A binder for shikimate dehydrogenase (NADP(+)) faces a site of mixed chemistry. Small and aliphatic residues, mostly on helices, lie among acidic and basic side chains and exposed backbone groups, so covering the nonpolar surface also means accommodating its polar neighbors. The starting binder is an arginine-rich chain of 67 residues, with two helices joined by a loop. All structures and outcomes described here are computed, not measured.

Target sequence: MTELTRIPLAGVIGSPIAHSRSPALHGYWLKRYGLKGHYIPMDVAQADLRDVLAAMPRMGFVGCNVTIPHKESVIGLADIVTDRAALIGAANTLIFGKDGKIHADNTDGTGFTANLRQNAPAWQPQSGPAVVWGAGGAARAVIAALIEVGVPEIRLANRSRARADALRSDFGAKVHVHDWVQAGNILEDAMTVVNTTSLGMVGKPEFRVPLDALNPKAVVTDLVYAPLRTRLLVEAEAAGCRTVDGLGMLLHQAAPGFERWFGVRPEVDEETRAAVLAT

Starting binder: MLSKRAIRELFRRLLRRVRRRFRNDLDFGDPRSRRAFRQFQEDMRAVRRLYYALLDLYQEQQRRRRR

In silico complex, binder last:
Amino acid sequence: MTELTRIPLAGVIGSPIAHSRSPALHGYWLKRYGLKGHYIPMDVAQADLRDVLAAMPRMGFVGCNVTIPHKESVIGLADIVTDRAALIGAANTLIFGKDGKIHADNTDGTGFTANLRQNAPAWQPQSGPAVVWGAGGAARAVIAALIEVGVPEIRLANRSRARADALRSDFGAKVHVHDWVQAGNILEDAMTVVNTTSLGMVGKPEFRVPLDALNPKAVVTDLVYAPLRTRLLVEAEAAGCRTVDGLGMLLHQAAPGFERWFGVRPEVDEETRAAVLAT
Amino acid sequence: MLSKRAIRELFRRLLRRVRRRFRNDLDFGDPRSRRAFRQFQEDMRAVRRLYYALLDLYQEQQRRRRR
Repeated sequence: MTELTRIPLAGVIGSPIAHSRSPALHGYWLKRYGLKGHYIPMDVAQADLRDVLAAMPRMGFVGCNVTIPHKESVIGLADIVTDRAALIGAANTLIFGKDGKIHADNTDGTGFTANLRQNAPAWQPQSGPAVVWGAGGAARAVIAALIEVGVPEIRLANRSRARADALRSDFGAKVHVHDWVQAGNILEDAMTVVNTTSLGMVGKPEFRVPLDALNPKAVVTDLVYAPLRTRLLVEAEAAGCRTVDGLGMLLHQAAPGFERWFGVRPEVDEETRAAVLAT
Repeated sequence: MLSKRAIRELFRRLLRRVRRRFRNDLDFGDPRSRRAFRQFQEDMRAVRRLYYALLDLYQEQQRRRRR
């Protein structure tokens, strides 16, 4: 097959998928770097996941991103799982290798830290406790990343206590679970503050956690990026905190997969950011 | 003395053993496949818990050496 080169295809699988920003991002990078390839959204039901993943390499796909609801179950369909995907228990990136094997990875955690290091270069995660709101797949990736960089404590609150307890069980003693009524009180002395919930997103309930206990030395980030300036970020900035919006995490998590599929490590810069915002 | 490399290598060895017991053909239409996947997830959880316990000990050791 060395003489027959298919145009590399990638995409994102999930359900529903229509609102994913990943096609706009990858499409922009393909154009920017003059690369032949396509990145498409694919609405894949859970019942079809096995058959779709088996067929995609034969159609010329070199891999795909994975979003809700498939991030955990693709681990059960991958041949090779990276350490970080296994440690998170979920994957967002699949590579269809020339060995005929499905490789699963998770770039959400490294995307989180890359975003903070780019946009809050003075961030010192070891300097004090982190606060994490939420207990979904994004929270798992954030918690894994924070533990890896040596945060001394993670104060976790989620509206479902049971989901937060499961994360403590998985990630161990650094995770301290608090009831949601304490979601604002746990901000005291925190040096990293992360919203991983959908609260404050367009079309979702408001983020109403009291913020008066914010530490002005904290770095505050919201994984919500629609709107870019959430209530959390606005109030954190007013309190003197360094703030980092969630669009940067979307951009940074995508770069490693793009590189693996299309052969160029894309830049995550203001031009990229502006292009995604324009769509 | 714990090293981060040794912890990671132990994790990889245990992960490989757990994965060998699970066929990578999860089928949502088959209740037996779903049950096997749930058991695989529980086995994976046990390996992750061990990794994070060891990582916590390693990081505490590093904090003491800085003092």

Each candidate is made from the working design, the best so far, and compared with it.

## Candidate 1: positions 44 and 56

The substitutions are M to F at position 44 and D to G at 56, both in the binder's second helix. M44 rests on target A86, while D56 grazes target K174. The predicted effect on binding is unfavorable, and neither is kept. F44 reaches target I75 as well as A86, but G56 makes no steady contact. Glycine may weaken the helix, although the ring could also be responsible.

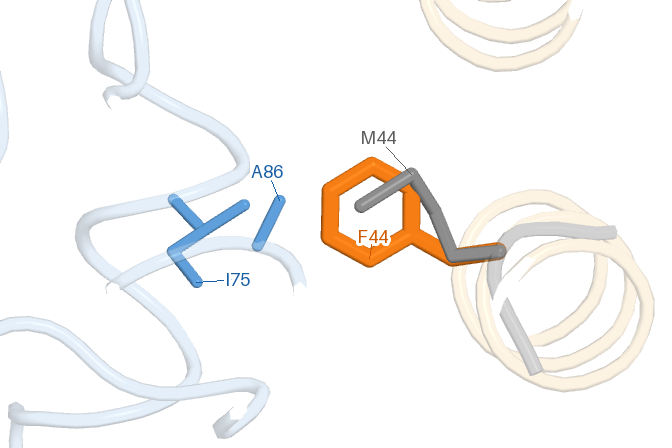
M to F at binder position 44 beside target I75 and A86, with the old side chain gray, the new one orange and target residues blue. Dashes in these pictures mark polar contacts in a single prediction; the text counts only contacts that most of the models share.

## Candidate 2: positions 48 and 49

In the same helix, R becomes E at position 48 and Q at 49. R48 lies against target A86 and L87, hydrogen-bonding to the A86 backbone near the like-charged R140. R49 touches target S169 and D170 and hydrogen-bonds to S169. Were the binder to take on both, the predicted result would be a large loss of binding, so both are dropped. The variant cannot be placed reliably on the target. Replacing two cations and adding a carboxylate near D170 may be electrostatically costly.

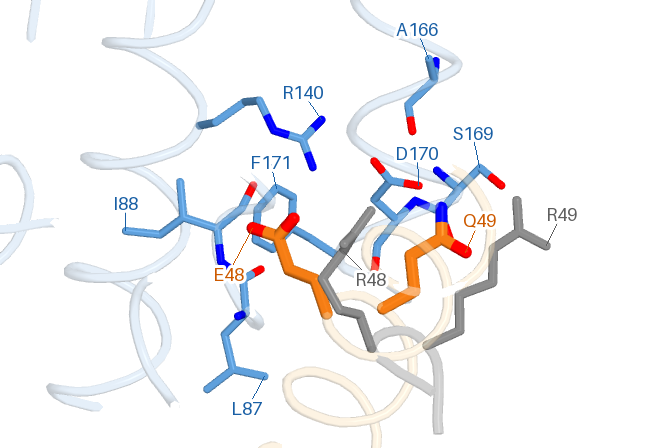
R to E at 48 and R to Q at 49, overlaid on the earlier pose near target L87, R140, S169 and D170.

## Candidate 3: positions 37 and 55

Next come F to N at position 37 and L to S at 55, again in the second helix. F37 covers target S73 and G76, and L55 brushes target I147 and E148. With these substitutions, predicted affinity falls, and the starting design stands. Neither new residue holds a steady contact, and the binder's L26 loses its backbone hydrogen bond to G76. Small polar groups probably cannot replace the lost nonpolar cover.

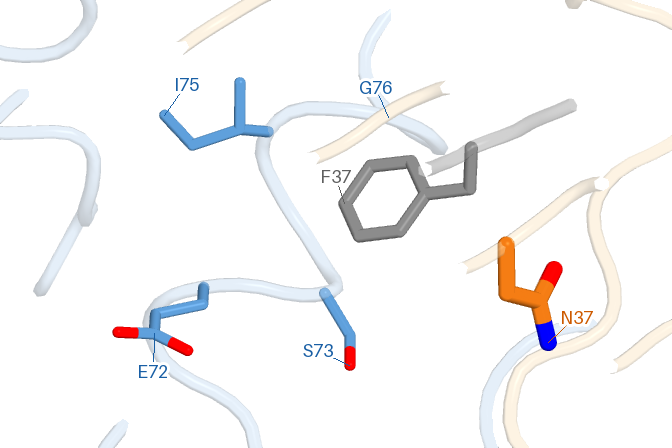
F to N at 37, with target E72, S73, I75 and G76.

## Candidate 4: positions 11 and 26

Here F becomes Q at position 11, in the first helix, and L becomes P at 26, in the loop. F11 spans target D83, A86 and L87. L26 touches target S73, G76 and L77, with a backbone hydrogen bond to G76. Carrying this pair, the modelled complex appears less stable than the working design, which is retained. Q11 reaches only L87, and P26 keeps G76 and L77 but has no amide hydrogen to donate. Either loss could matter.

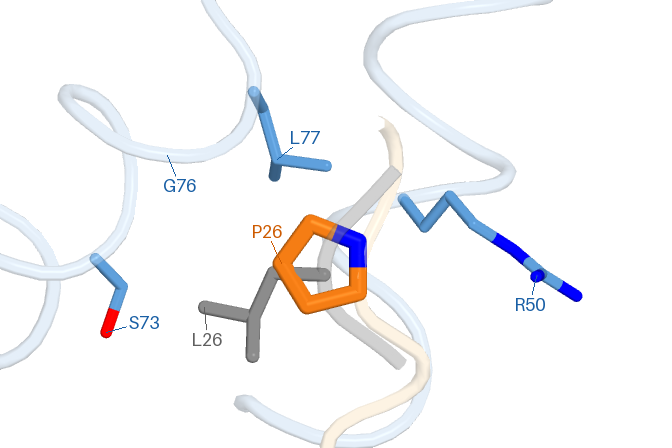
L to P at 26, with target R50, S73, G76 and L77.

## Candidate 5: positions 26 and 28

The loop takes L to V at position 26 and F to H at 28. L26 sits over target G76 and L77, and F28 meets target Q46 and S73. This variant shows greatly reduced predicted binding and is set aside. V26 touches target R50 instead, H28 has no steady partner, and the binder's F37 leaves G76. The loop seems to lose its seat on the target helix.

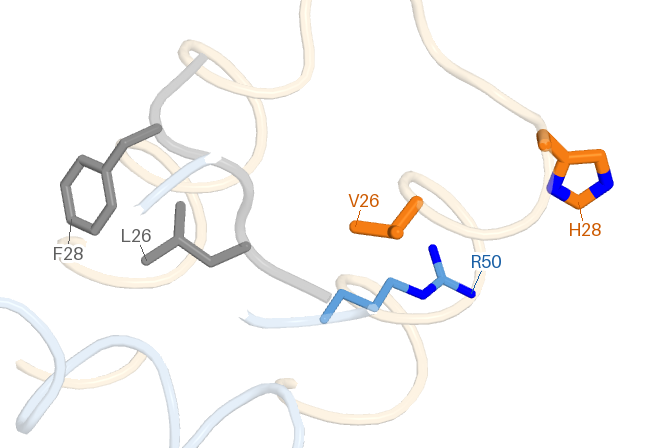
L to V at 26 and F to H at 28 near target R50, with the old binder overlaid on the new pose.

## Candidate 6: positions 26 and 59

L to P at position 26 returns, now with Q to D at 59 in the second helix. L26 contacts target S73, G76 and L77, while Q59 hydrogen-bonds to target K174 and the I147 backbone. Following these substitutions, the complex is predicted to be more stable, and this becomes the working design. P26 lies on G76 and L77, the binder's F28 gains L77, and D59 forms a salt bridge with K174. Proline may stiffen the loop, or the charge pair may supply the gain. In hindsight, Q11 looks the likelier liability in candidate 4.

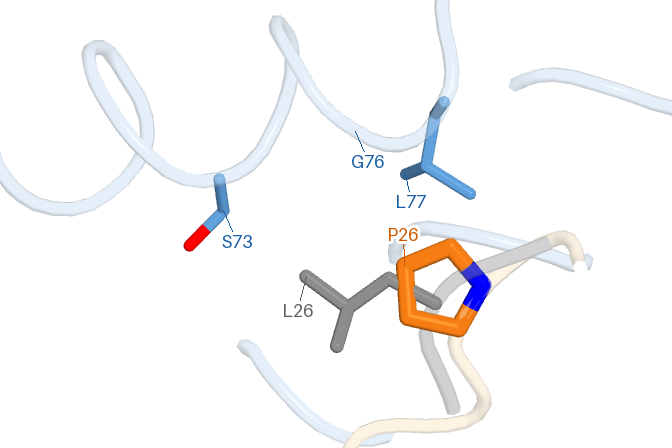
L to P at 26, with target S73, G76 and L77.

## Candidate 7: positions 8 and 56

The substitutions are R to W at position 8, in the first helix, and D to T at 56. R8 forms a salt bridge with target E148, and D56 now hydrogen-bonds to the backbone of target A173. The predicted effect is strongly unfavorable, and both are discarded. W8 settles against target D83 and L87, the binder's F11 loses D83, and T56 only skims A173. Both polar interactions disappear, and the indole may crowd the site.

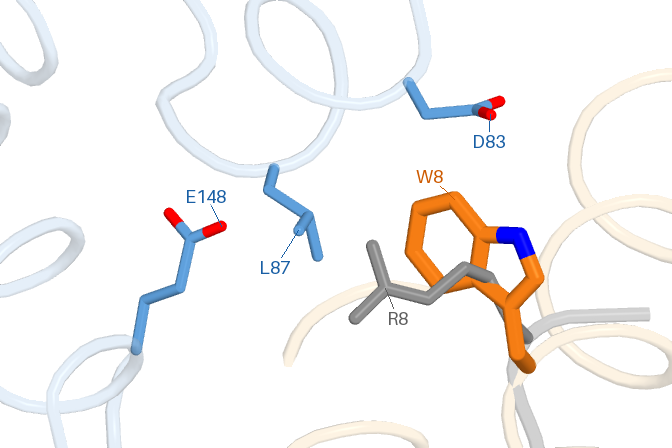
R to W at 8, with target D83, L87 and E148.

## Candidate 8: positions 8 and 44

R becomes M at position 8, and M becomes R at 44. The outgoing residues pair with target E148 and touch target A86, respectively. Were the binder to adopt these, essentially no change in binding would be expected, so the working design stays. M8 touches target D83, R44 touches target I75, and the binder's Q41 gains a hydrogen bond to target E72. The E148 salt bridge thus seems dispensable here, pointing to tryptophan's bulk or the loss of D56 in candidate 7.

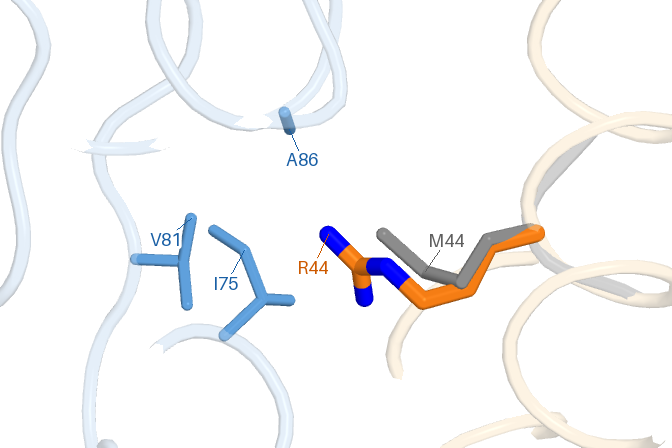
M to R at 44, with target I75, V81 and A86.

## Candidate 9: positions 24 and 44

This candidate has N to R at loop position 24 and M to H at 44. N24 grazes target G76, and M44 rests on target A86. With this pair, computed affinity stays about where it was, and neither is adopted. R24 forms a salt bridge with target D79, and H44 hydrogen-bonds to the A86 backbone. The binder's L15 and R48 lose contact with A86, which may cancel those gains.

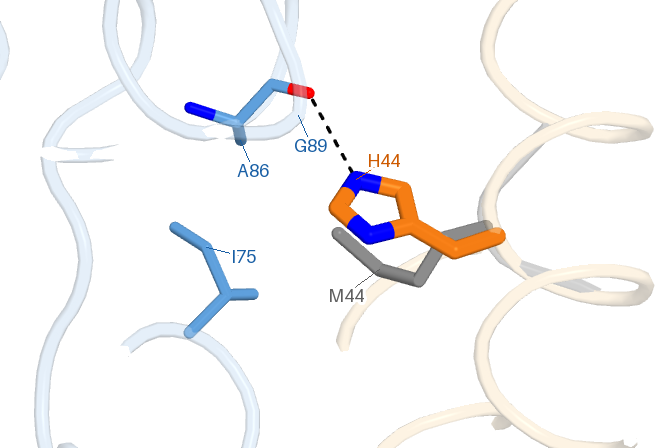
M to H at 44, with target I75, A86 and G89.

## Candidate 10: positions 22 and 25

The loop receives F to L at position 22 and D to P at 25. F22 touches target G76, and D25 lies against target R50 and L77. Carrying both, the modelled complex appears more stable and becomes the working design. L22 keeps G76 and P25 keeps R50. No added contact explains the gain, but consecutive prolines at 25 and 26 may hold the loop nearer its bound shape.

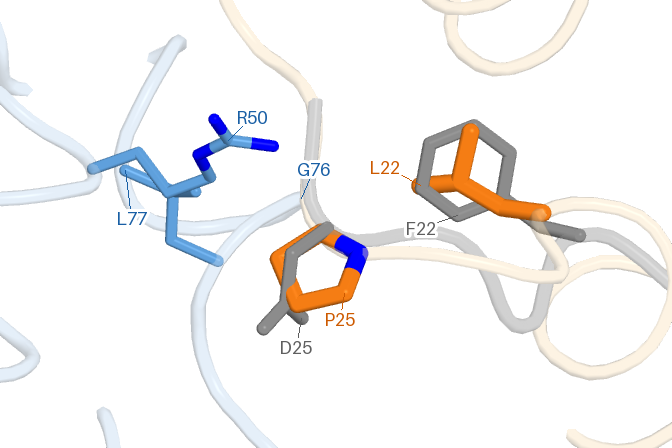
D to P at 25 and F to L at 22, with target R50, G76 and L77.

## Candidate 11: positions 33 and 48

In the second helix, S becomes D at position 33 and R becomes V at 48. S33 has no steady partner, while R48 contacts target A86 and L87 close to target R140. The variant shows improved predicted binding, and both substitutions are carried forward. V48 sits on L87, D33 lightly touches target R50, and the binder's P25 gains a backbone hydrogen bond to R50. Valine plausibly preserves nonpolar contact while relieving repulsion from R140, though D33 may contribute too.

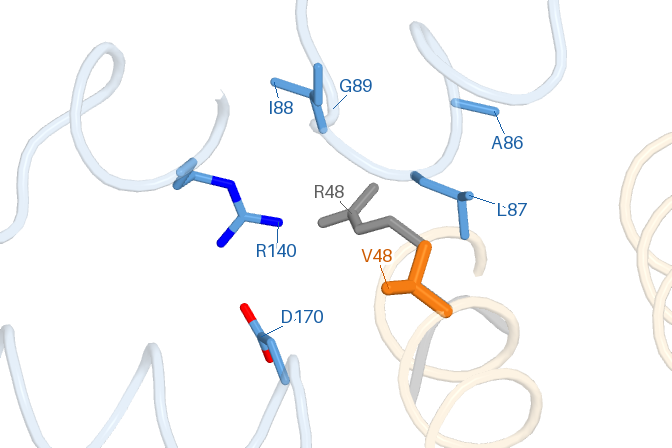
R to V at 48, with target A86, L87, R140 and D170.

## Candidate 12: positions 27 and 57

The changes are D to N at loop position 27 and L to E at 57 in the second helix. D27 forms a salt bridge with target R50, and L57 has no steady target contact. Following these substitutions, the complex is predicted to be about equally stable, and the working design is kept. N27 still lies against R50, and E57 finds no partner. Contact with R50 may matter more here than charge pairing.

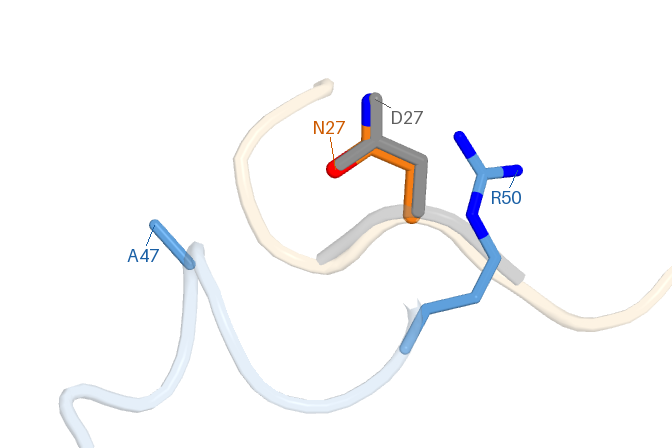
D to N at 27, with target A47 and R50.

## Candidate 13: positions 15 and 19

The first helix takes L to F at position 15 and R to K at 19. L15 touches target A86. R19 lies along target V81 and hydrogen-bonds to the backbone of I75 and A78. Together they have little predicted effect and are not retained. F15 spreads across I75, V81 and A86, while K19 bonds to the backbone of G76 and A78. Lysine apparently serves as a donor too, and the ring's wider reach may be offset as the binder's L22 leaves G76.

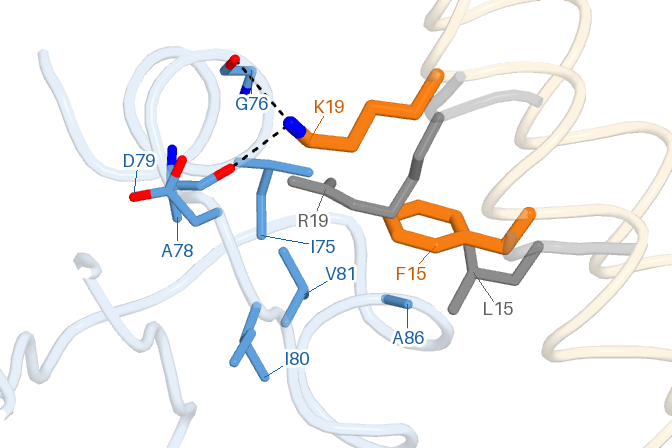
R to K at 19 and L to F at 15, with target I75, G76, A78, V81 and A86.

## Candidate 14: positions 19 and 26

Now R becomes Y at position 19 and P becomes N at 26. R19 bonds to the target backbone at I75 and A78, and P26 covers target G76 and L77. Were the binder to carry these, a large loss of binding would be expected, so neither is kept. Y19 retains the I75 bond but not the A78 one. N26 trades its nonpolar contacts for a backbone hydrogen bond to target R50, and the binder's D27 loses R50 altogether. As in candidate 5, a displaced loop is a plausible cause.

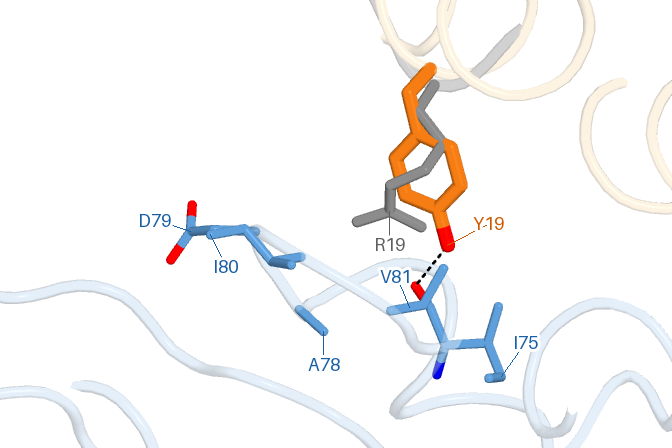
R to Y at 19, with target I75, A78, D79 and V81.

## Candidate 15: positions 36 and 44

Arginine replaces both A at position 36 and M at 44 in the second helix. A36 makes no steady contact, and M44 now touches target I75 and A86. With these substitutions, predicted affinity holds roughly level, and the working design stands. R36 finds no partner. R44 hydrogen-bonds to the A86 backbone and touches target G89, but approaches target R140, where repulsion may offset the new bond.

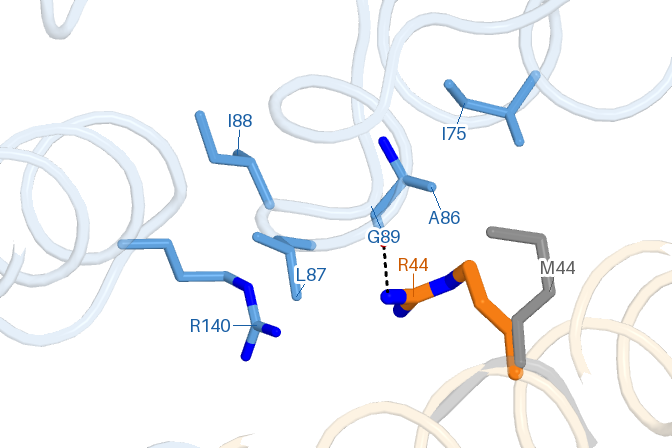
M to R at 44, with target I75, A86, G89 and R140.

## Candidate 16: positions 11 and 51

The substitutions are F to A at position 11 and Y to H at 51, one in each helix. F11 covers target D83, A86 and L87, and Y51 also meets L87. Carrying them, the modelled complex appears less stable, and both are dropped. H51 keeps L87, but A11 makes no steady contact and the binder's Y52 loses L87. Together with candidate 4, this suggests that the patch favors a large nonpolar group at 11.

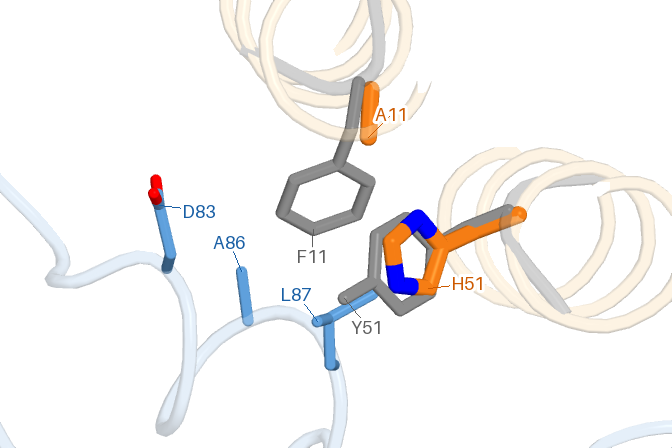
F to A at 11 and Y to H at 51, with target D83, A86 and L87.

## What the target wants

The best design is candidate 11, with a confidently modelled interface and predicted binding far better than the start. It carries L22, P25, P26, D33, V48 and D59, although the D59 salt bridge is not seen in its final model.

Final binder: MLSKRAIRELFRRLLRRVRRRLRNPPDFGDPRDRRAFRQFQEDMRAVVRLYYALLDLYDEQQRRRRR

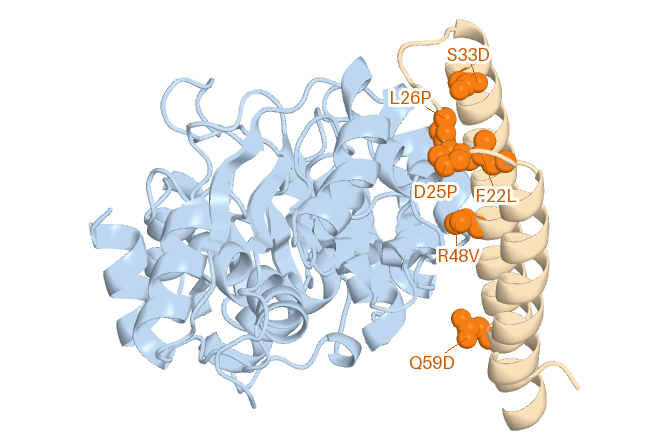
The whole final complex, with the target pale blue, the binder pale orange and side chains that differ from the start as orange spheres.

The predictions favor nonpolar cover of two regions. Binder F11, L15, V48, Y51 and Y52 gather on target A86 and L87, while L22, P26, F28, F37 and F40 cover the target stretch from S73 to L77, with proline at 25 beside R50. Polar partners ring these patches: binder R8 and R12 at target D83, R45 and R49 at target D170, arginine or lysine at 19 for the backbone around target A78, and D56 at the target A173 backbone. Position 44 accepts methionine, histidine or arginine, and extra salt bridges do not reliably improve predicted binding.

Because substitutions came in pairs, individual effects remain inferences. The predictions argue against small or polar replacements for the rings at 11, 28 and 37, valine or asparagine at 26, tryptophan at 8, glycine or threonine at 56, and glutamate at 48 with glutamine at 49. At 48, between target L87 and R140, they favor a compact, uncharged side chain.